# Swaps in a minibinder against a Streptomyces anti-anti-sigma factor

The target, an anti-anti-sigma factor from an unclassified Streptomyces: MHVDTSVRGNTASISPHCEIDIHTLPQVEAAFAALPSTVTDVTLDLADAPFMDIAGLHLLVGARRAALARHGTLTVTGLSPQPHRLLLIAHRTFPGTHFGEFLPGDITLTV

The starting minibinder: FLELIDRLLRRVRRAAPGGSPAARALAEFLEYAKEVWEEEEGEVDPDDVRLVRSLFGEPFEEQMERLAAAQ

Backbone model:
């Protein structure tokens, strides 16, 4: 299982085809580091990453900070049920990390 | 499965008074996780069990502390 990267102008998509954990994290981080400096907006597509542990949360924190530092964005798509629940829990536990920005739709706002 | 979470929470709460910010963060994490997983109906997702079991591992305090520092 490997990490696919697709670059189109100012945007890139990084698609891990593996679990996101302490063992695979370096490969995903390397994909982010390899992006051309012209890329400002990155999408992390997790459709083929059905599991994420705490190492994945660290990845998201670092990637978001890097995107902000280059005046760009980081978007997460394709959240499987377990990573989605992990982000919900992390958002409530660590509100200053802005994990809620990766969540599709804000259920609490619709109430 | 919720029994596993309760065991871990009791262990962390024993360390939390006068403990590190990481211990408090882990306790909050587990409380919210329990709420999220109690809302789930039907079978327990094996990947959620896998996540919780990783929290019994050696690096959980360091990982939680890094997240707390990042907020």
């Amino acid at each position: 299982m490997h990490v696919d990267t697709s670059v189109r102008g100012n945007t890139a998509s990084i698609s891990p085809h593996c679990e996101i954990d302490i063992h695979t994290l370096p490969q995903v981080e390397a994909a982010f580091a390899a992006l051309p400096s012209t890329v400002t907006d990155v999408t992390l597509d997790l459709a083929d990453a059905p599991f994420m542990d705490i190492a994945g949360l660290h990845l998201l924190v670092g990637a978001r900070r890097a995107a902000l530092a280059r005046h760009g964005t980081l978007t997460v798509t394709g959240l499987s049920p377990q990573p989605h629940r992990l982000l919900l829990i992390a958002h409530r536990t660590f509100p200053g990390t802005h994990f809620g920005e990766f969540l599709p739709g804000d259920i609490t706002l619709t109430v | 499965f919720l029994e596993l979470i309760d065991r871990l929470l009791r262990r962390v709460r024993r360390a939390a008074p006068g403990g590190s910010p990481a211990a408090r963060a882990l306790a909050e994490f587990l409380e919210y996780a329990k709420e999220v997983w109690e809302e789930e109906e039907g079978e327990v997702d094996p990947d959620d069990v896998r996540l919780v079991r990783s929290l019994f591992g050696e690096p959980f305090e360091e990982q939680m502390e890094r997240l707390a520092a990042a907020q």

All structures and outcomes here are computed, not measured, with each effect judged by comparing predicted interfaces.

## E35G/L55D

Upon swapping in E35G/L55D, the complex is predicted to form far less readily, so the starting design remains the template, the best design so far. The variant cannot be placed reliably on the target. G35 gives up a salt bridge to target R92 and may loosen binder helix 2, while D55 puts a charge where leucine brushes target I54.

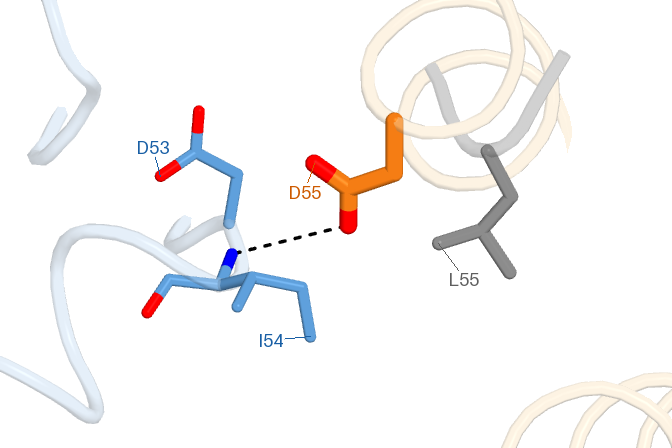
L55D near target D53 and I54, with the old side chain gray, the new one orange and target residues blue. Here and below, any dashes link polar atoms that lie close in one sampled model; the text counts only contacts that most of the models share.

## F29Y/Q71V

Should F29Y/Q71V be adopted, the target is expected to be held much more weakly, and no dependable binding mode emerges. Binder F29, on helix 2, nestles among target I54, L86, I89 and T93, a largely nonpolar patch that may not accommodate a hydroxyl. At the binder's tail, valine cannot make the side-chain hydrogen bond from Q71 to the backbone of target G96.

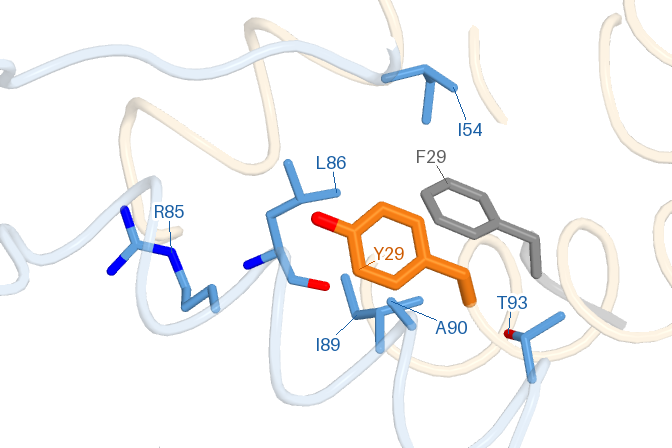
F29Y overlaid on the template's pose, among target I54, L86, I89 and T93.

## D45I/L67P

Relative to the template, D45I/L67P is predicted to bind far worse, and its position on the target is uncertain. Isoleucine removes the salt bridge between binder loop residue D45 and target R85. Binder L67 rests against target L57, H58 and F94, and proline, which lacks a backbone NH, likely disrupts helix 4 there.

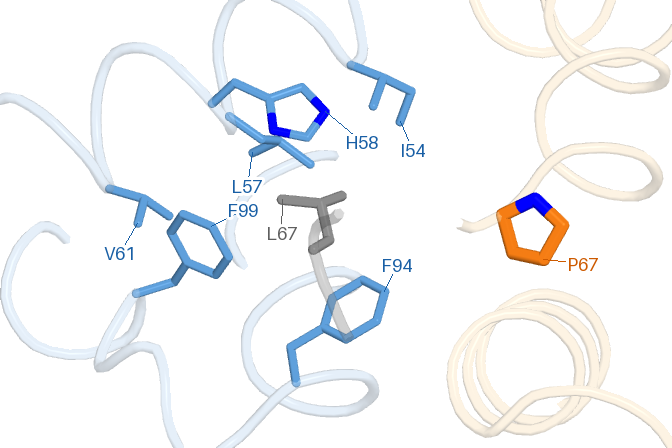
L67P overlaid on the template's pose, near target L57, H58 and F94.

## F29Q/R50F/A68F

With F29Q/R50F/A68F, the predicted complex forms far less readily and has no trustworthy geometry. Q29 offers a polar amide to the nonpolar patch, F50 forfeits salt bridges to target E19 and D21, and F68 adds bulk where alanine only skims target F94. Any of them could be responsible.

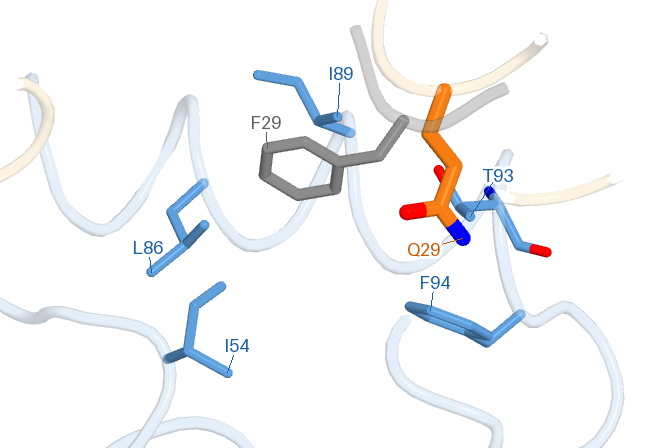
F29Q overlaid on the template's pose, facing target I54, L86, I89 and T93.

## D45P/L67M

If D45P/L67M is adopted, the modelled grip on the target weakens, again without a reliable placement. The binder's bridge from position 45 to target R85 is sacrificed once more. Methionine keeps position 67 nonpolar and suits a helix, which may be why the drop is milder than with D45I/L67P.

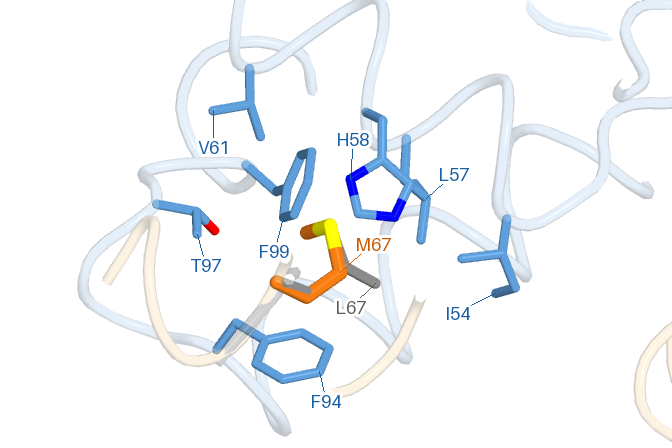
L67M beside target L57, H58, V61 and F94.

## Y32N/E40R/D47N/M64L

Compared with the template, Y32N/E40R/D47N/M64L is predicted to bind better, and it becomes the new template. Binder N32 stays against target R92 and hydrogen-bonds to T93, which tyrosine only leaned on. On helix 3, N47 keeps its contacts with target F51 and Q82 and adds a hydrogen bond to the P50 backbone. L64, on helix 4, reaches target I54 as well as F94.

Elsewhere, binder E39 pairs with target R92, and binder V36 and L67 reach target L88 and F99, respectively. These gains seem to outweigh placing binder R40 beside the likewise positive target R85.

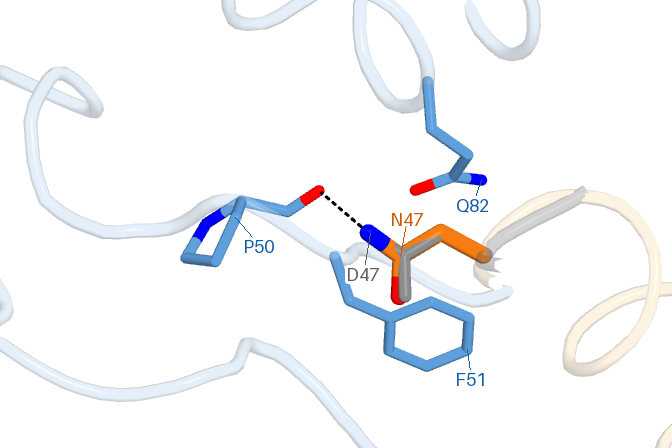
D47N with target P50, F51 and Q82.

## D48R/L55R/Q63K

Upon swapping in D48R/L55R/Q63K, the complex is predicted to form much less readily, with no settled arrangement. Binder D48 pairs with target R85, so arginine likely turns attraction into repulsion. R55 and K63 both bring charge toward nonpolar target I54, which binder Q63 lies against while also contacting target H58.

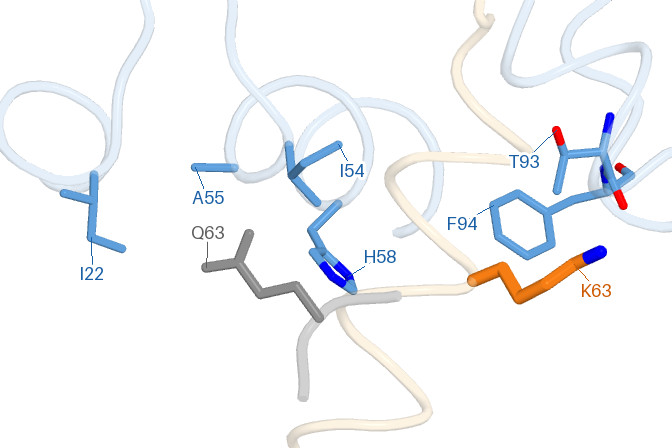
Q63K overlaid on the template's pose, near target I54 and H58.

## A22G/A33T/W37F/G42L

Should A22G/A33T/W37F/G42L be adopted, the target is expected to be held more tightly, and this variant takes over as template. Binder F37 lies against target R85, whereas tryptophan touched I89, and L42 reaches R85 from a loop position that had no lasting contact. T33 keeps alanine's contact with target I89, and position 22 stays out of the interface.

Binder R40 shifts from target R85 to L88, easing the like-charge encounter, and binder E43 gains a backbone hydrogen bond with R85. Arginine has a long hydrocarbon stem, so nonpolar neighbours plausibly suit it.

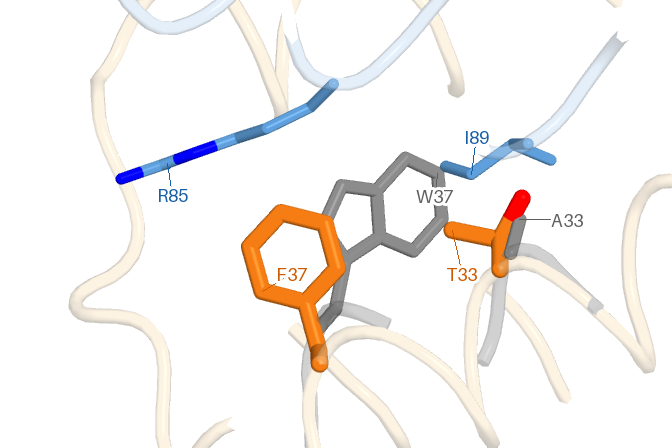
W37F and A33T beside target R85 and I89.

## F29G/N32L/D48P/L55D

Relative to the template, F29G/N32L/D48P/L55D is expected to bind far worse, and its docking is unresolved. G29 removes the ring from the nonpolar patch, L32 cannot hydrogen-bond to target T93, and P48 loses the bridge to target R85 while probably straining helix 3. D55 again sets a charge near target I54.

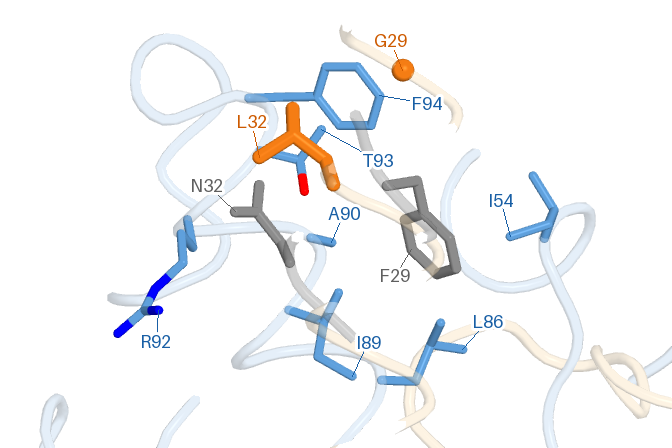
N32L and F29G overlaid on the template's pose, near target L86, I89, R92 and T93.

## F29H/F37M/L42A/L51I

With F29H/F37M/L42A/L51I, the predicted complex forms far less readily, and no convincing fit is found. Histidine keeps a ring at binder position 29, but a smaller, more polar one. M37 and A42 alter the nonpolar cover on target R85, and I51 reshapes the side chain touching target D53. Their effects cannot be separated.

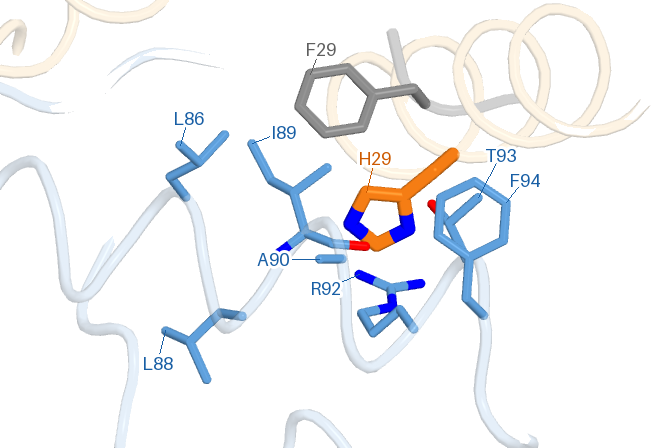
F29H with target L86, I89 and T93.

## L26A/L51F

If L26A/L51F is adopted, the modelled hold on the target tightens, making this the template. On binder helix 3, L51 touches only target D53, whereas phenylalanine also reaches target F51, I54 and L86. Binder F29 meanwhile trades target I54 for T93. The larger ring probably fills spare nonpolar space, although A26, which stays off the target, could contribute indirectly.

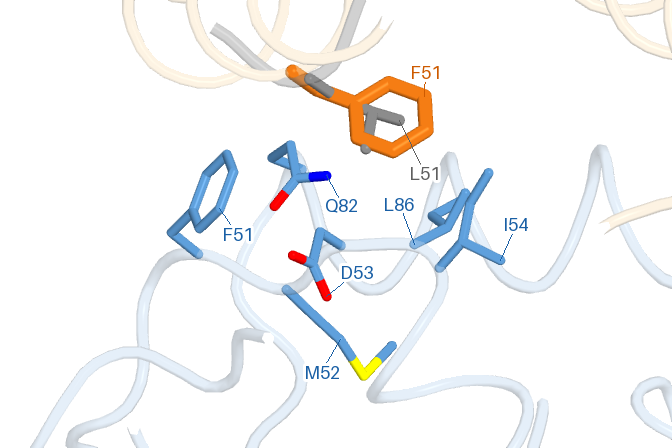
L51F among target F51, D53, I54 and L86.

## E28P/E43W/L64A/R66E

Compared with the template, E28P/E43W/L64A/R66E is predicted to bind much worse. Binder P28 nearly loses touch with target T93 and may kink helix 2, while A64 scarcely reaches target I54 and F94. E66 still meets target H58. W43 keeps the backbone hydrogen bond with target R85 and adds contacts with P81 and V111, but this extra surface apparently cannot offset the losses.

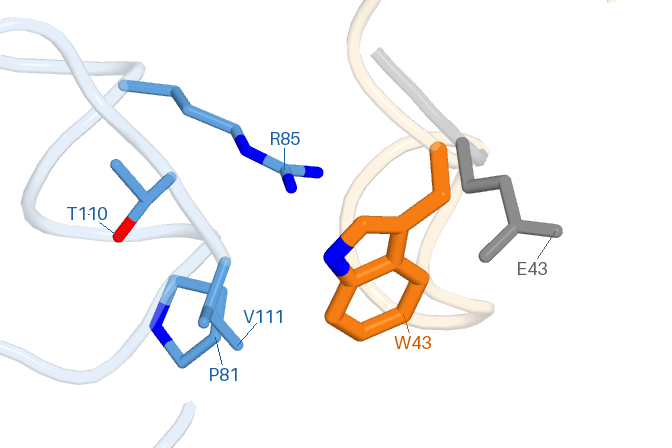
E43W near target P81, R85 and V111.

## F51N/Q63S

Upon swapping in F51N/Q63S, the complex is predicted to form far less readily. Binder N51 still touches target F51 but lets go of D53, I54 and L86. Binder S63 gains a hydrogen bond to target H58 yet also leaves I54, and binder E43 loses its backbone bond with target R85. A new hydrogen bond seems poor payment for uncovering nonpolar surface.

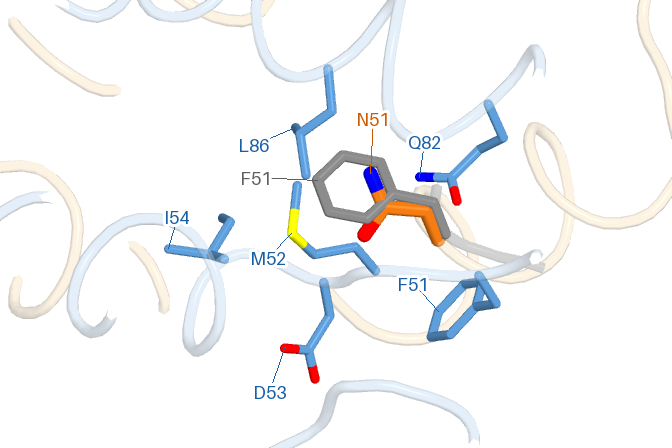
Binder F51N beside target F51, D53, I54 and L86.

## F29L/L64E

Should F29L/L64E be adopted, the target is expected to be held far more weakly. Binder L29 touches target T93 and F94 but not L86 or I89, and charged E64 withdraws from target I54 and F94. Binder E28 and A68 also lose their contacts, although R50 regains target D21. Even a nonpolar stand-in at 29 appears to fit differently, but E64 may be as much to blame.

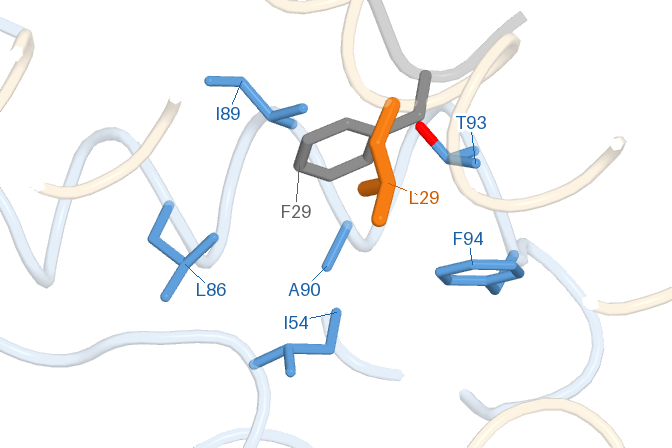
F29L among target L86, I89, T93 and F94.

## E3R/V44P

Relative to the template, E3R/V44P is expected to bind better, and it is carried forward. Binder position 3, on helix 1, has no lasting contact either way, and P44 merely grazes target R85. Binder D48 gains target Q82, while E43 loses its backbone bond with target R85. The contacts do not explain the gain, though proline might stiffen the loop before helix 3.

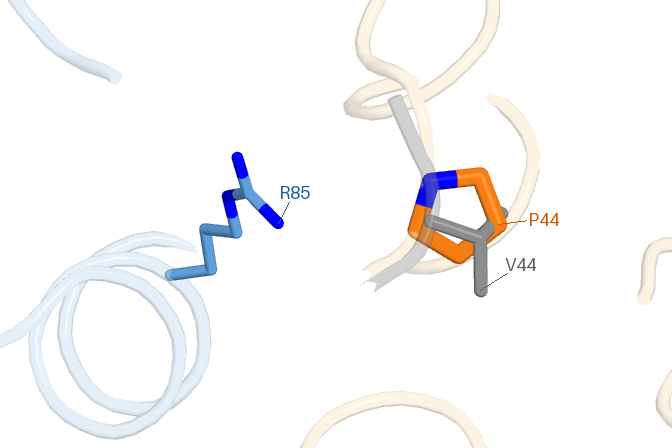
V44P next to target R85.

## A25V/F37L/L64I/A68G

With A25V/F37L/L64I/A68G, the predicted complex forms much less readily. Binder V25 keeps target F94, and I64 keeps both I54 and F94, but L37 pulls back from target R85 and G68 from F94. Binder D45 regains its bridge to R85, yet binder R40 approaches that positive charge again. The binder's F29 also loses target L86, and its E39 loses target R92. Modest swaps together seem to unsettle the fit of helix 2.

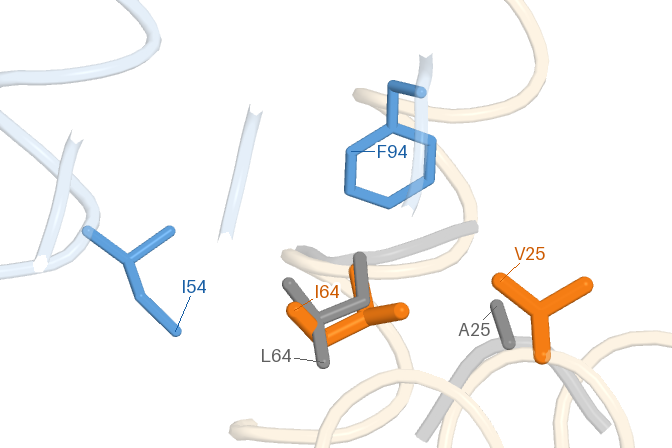
L64I and A25V with target I54 and F94.

## A27I/E35D/V36I

If A27I/E35D/V36I is adopted, the modelled grip strengthens, and the variant becomes the template. Binder I36 keeps valine's contacts with target L88 and I89 and extends to R92, while binder E43 recovers its backbone bond with target R85. I27 stays off the target. The shorter D35 gives up its salt bridge to target R92, so that bridge looks dispensable here, perhaps because binder E39 supplies another.

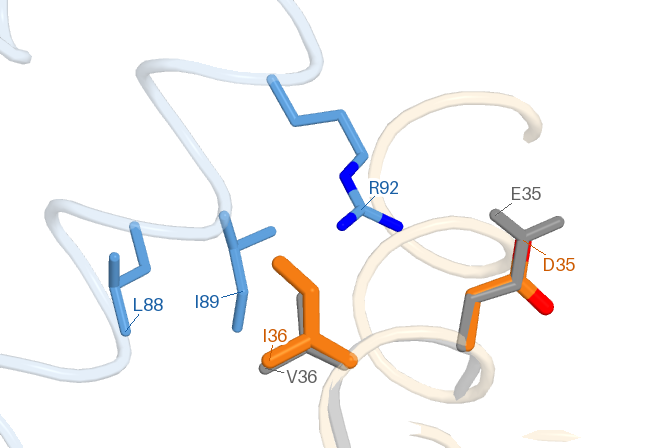
V36I and E35D beside target L88, I89 and R92.

## L42E/R50L

Compared with the template, L42E/R50L is predicted to bind far worse. Binder E42 replaces a nonpolar contact with a salt bridge to target R85, while L50 keeps touching target F51 but loses the bridge to E19. Binder A25, E28 and R40 also slip off target F94, T93 and L88, respectively. Salt bridges appear not to be interchangeable, and R85 may prefer leucine at this spot.

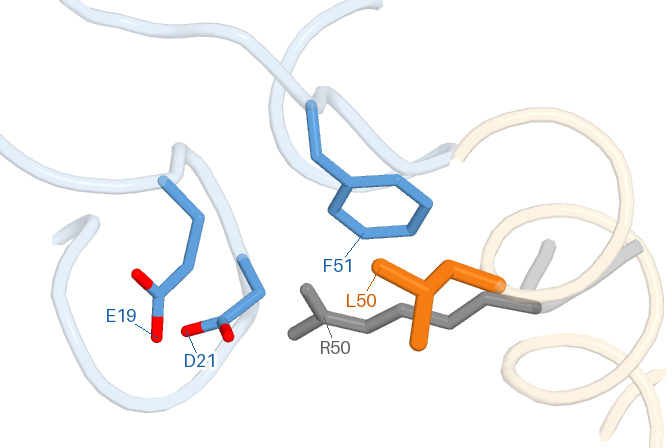
R50L near target E19, D21 and F51.

## The best design

The best design is the A27I/E35D/V36I variant, which also carries Y32N/E40R/D47N/M64L, A22G/A33T/W37F/G42L, L26A/L51F and E3R/V44P. It is predicted to bind far better than the start, with a confidently modelled interface.

Its sequence is: FLRLIDRLLRRVRRAAPGGSPGARAAIEFLENTKDIFEERELEPDPNDVRFVRSLFGEPFEEQLERLAAAQ

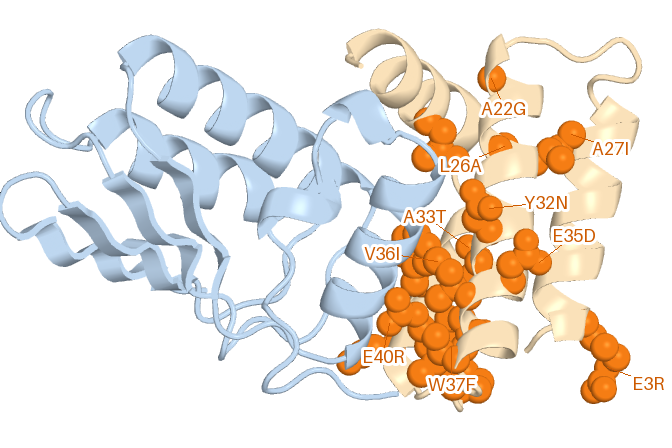
The final complex, with the target pale blue, the binder pale orange and side chains that differ from the start as orange spheres.

## What this target wants from a binder

Every variant combines swaps, so preferences at single positions are inferences. Above all, the predictions favor close nonpolar cover of target I54, L86, I89 and F94. The binder provides it with phenylalanine at 29 and 51, isoleucine at 36, and leucine at 64 and 67, the last also meeting target L57 and H58.

Around that core, they favor matched polar partners: binder E39 for target R92, D48 for target R85 and R50 for target E19. Amides suit the hydrogen-bonding sites, with binder N32 at target T93, and binder N47 and Q71 at the backbones of target P50 and G96. Binder Q63 fits between target I54 and H58. Target R85 also appears to welcome nonpolar company from binder F37 and L42.

The predictions disfavor replacing binder F29, shrinking positions 51 or 64 or making them polar, and putting charge near target I54 at 55, 63 or 64. They also argue against arginine at 48, dropping the charge at 50, and proline in the helices that contact the target. An added hydrogen bond or salt bridge is not expected to pay if the nonpolar fit is lost along the way.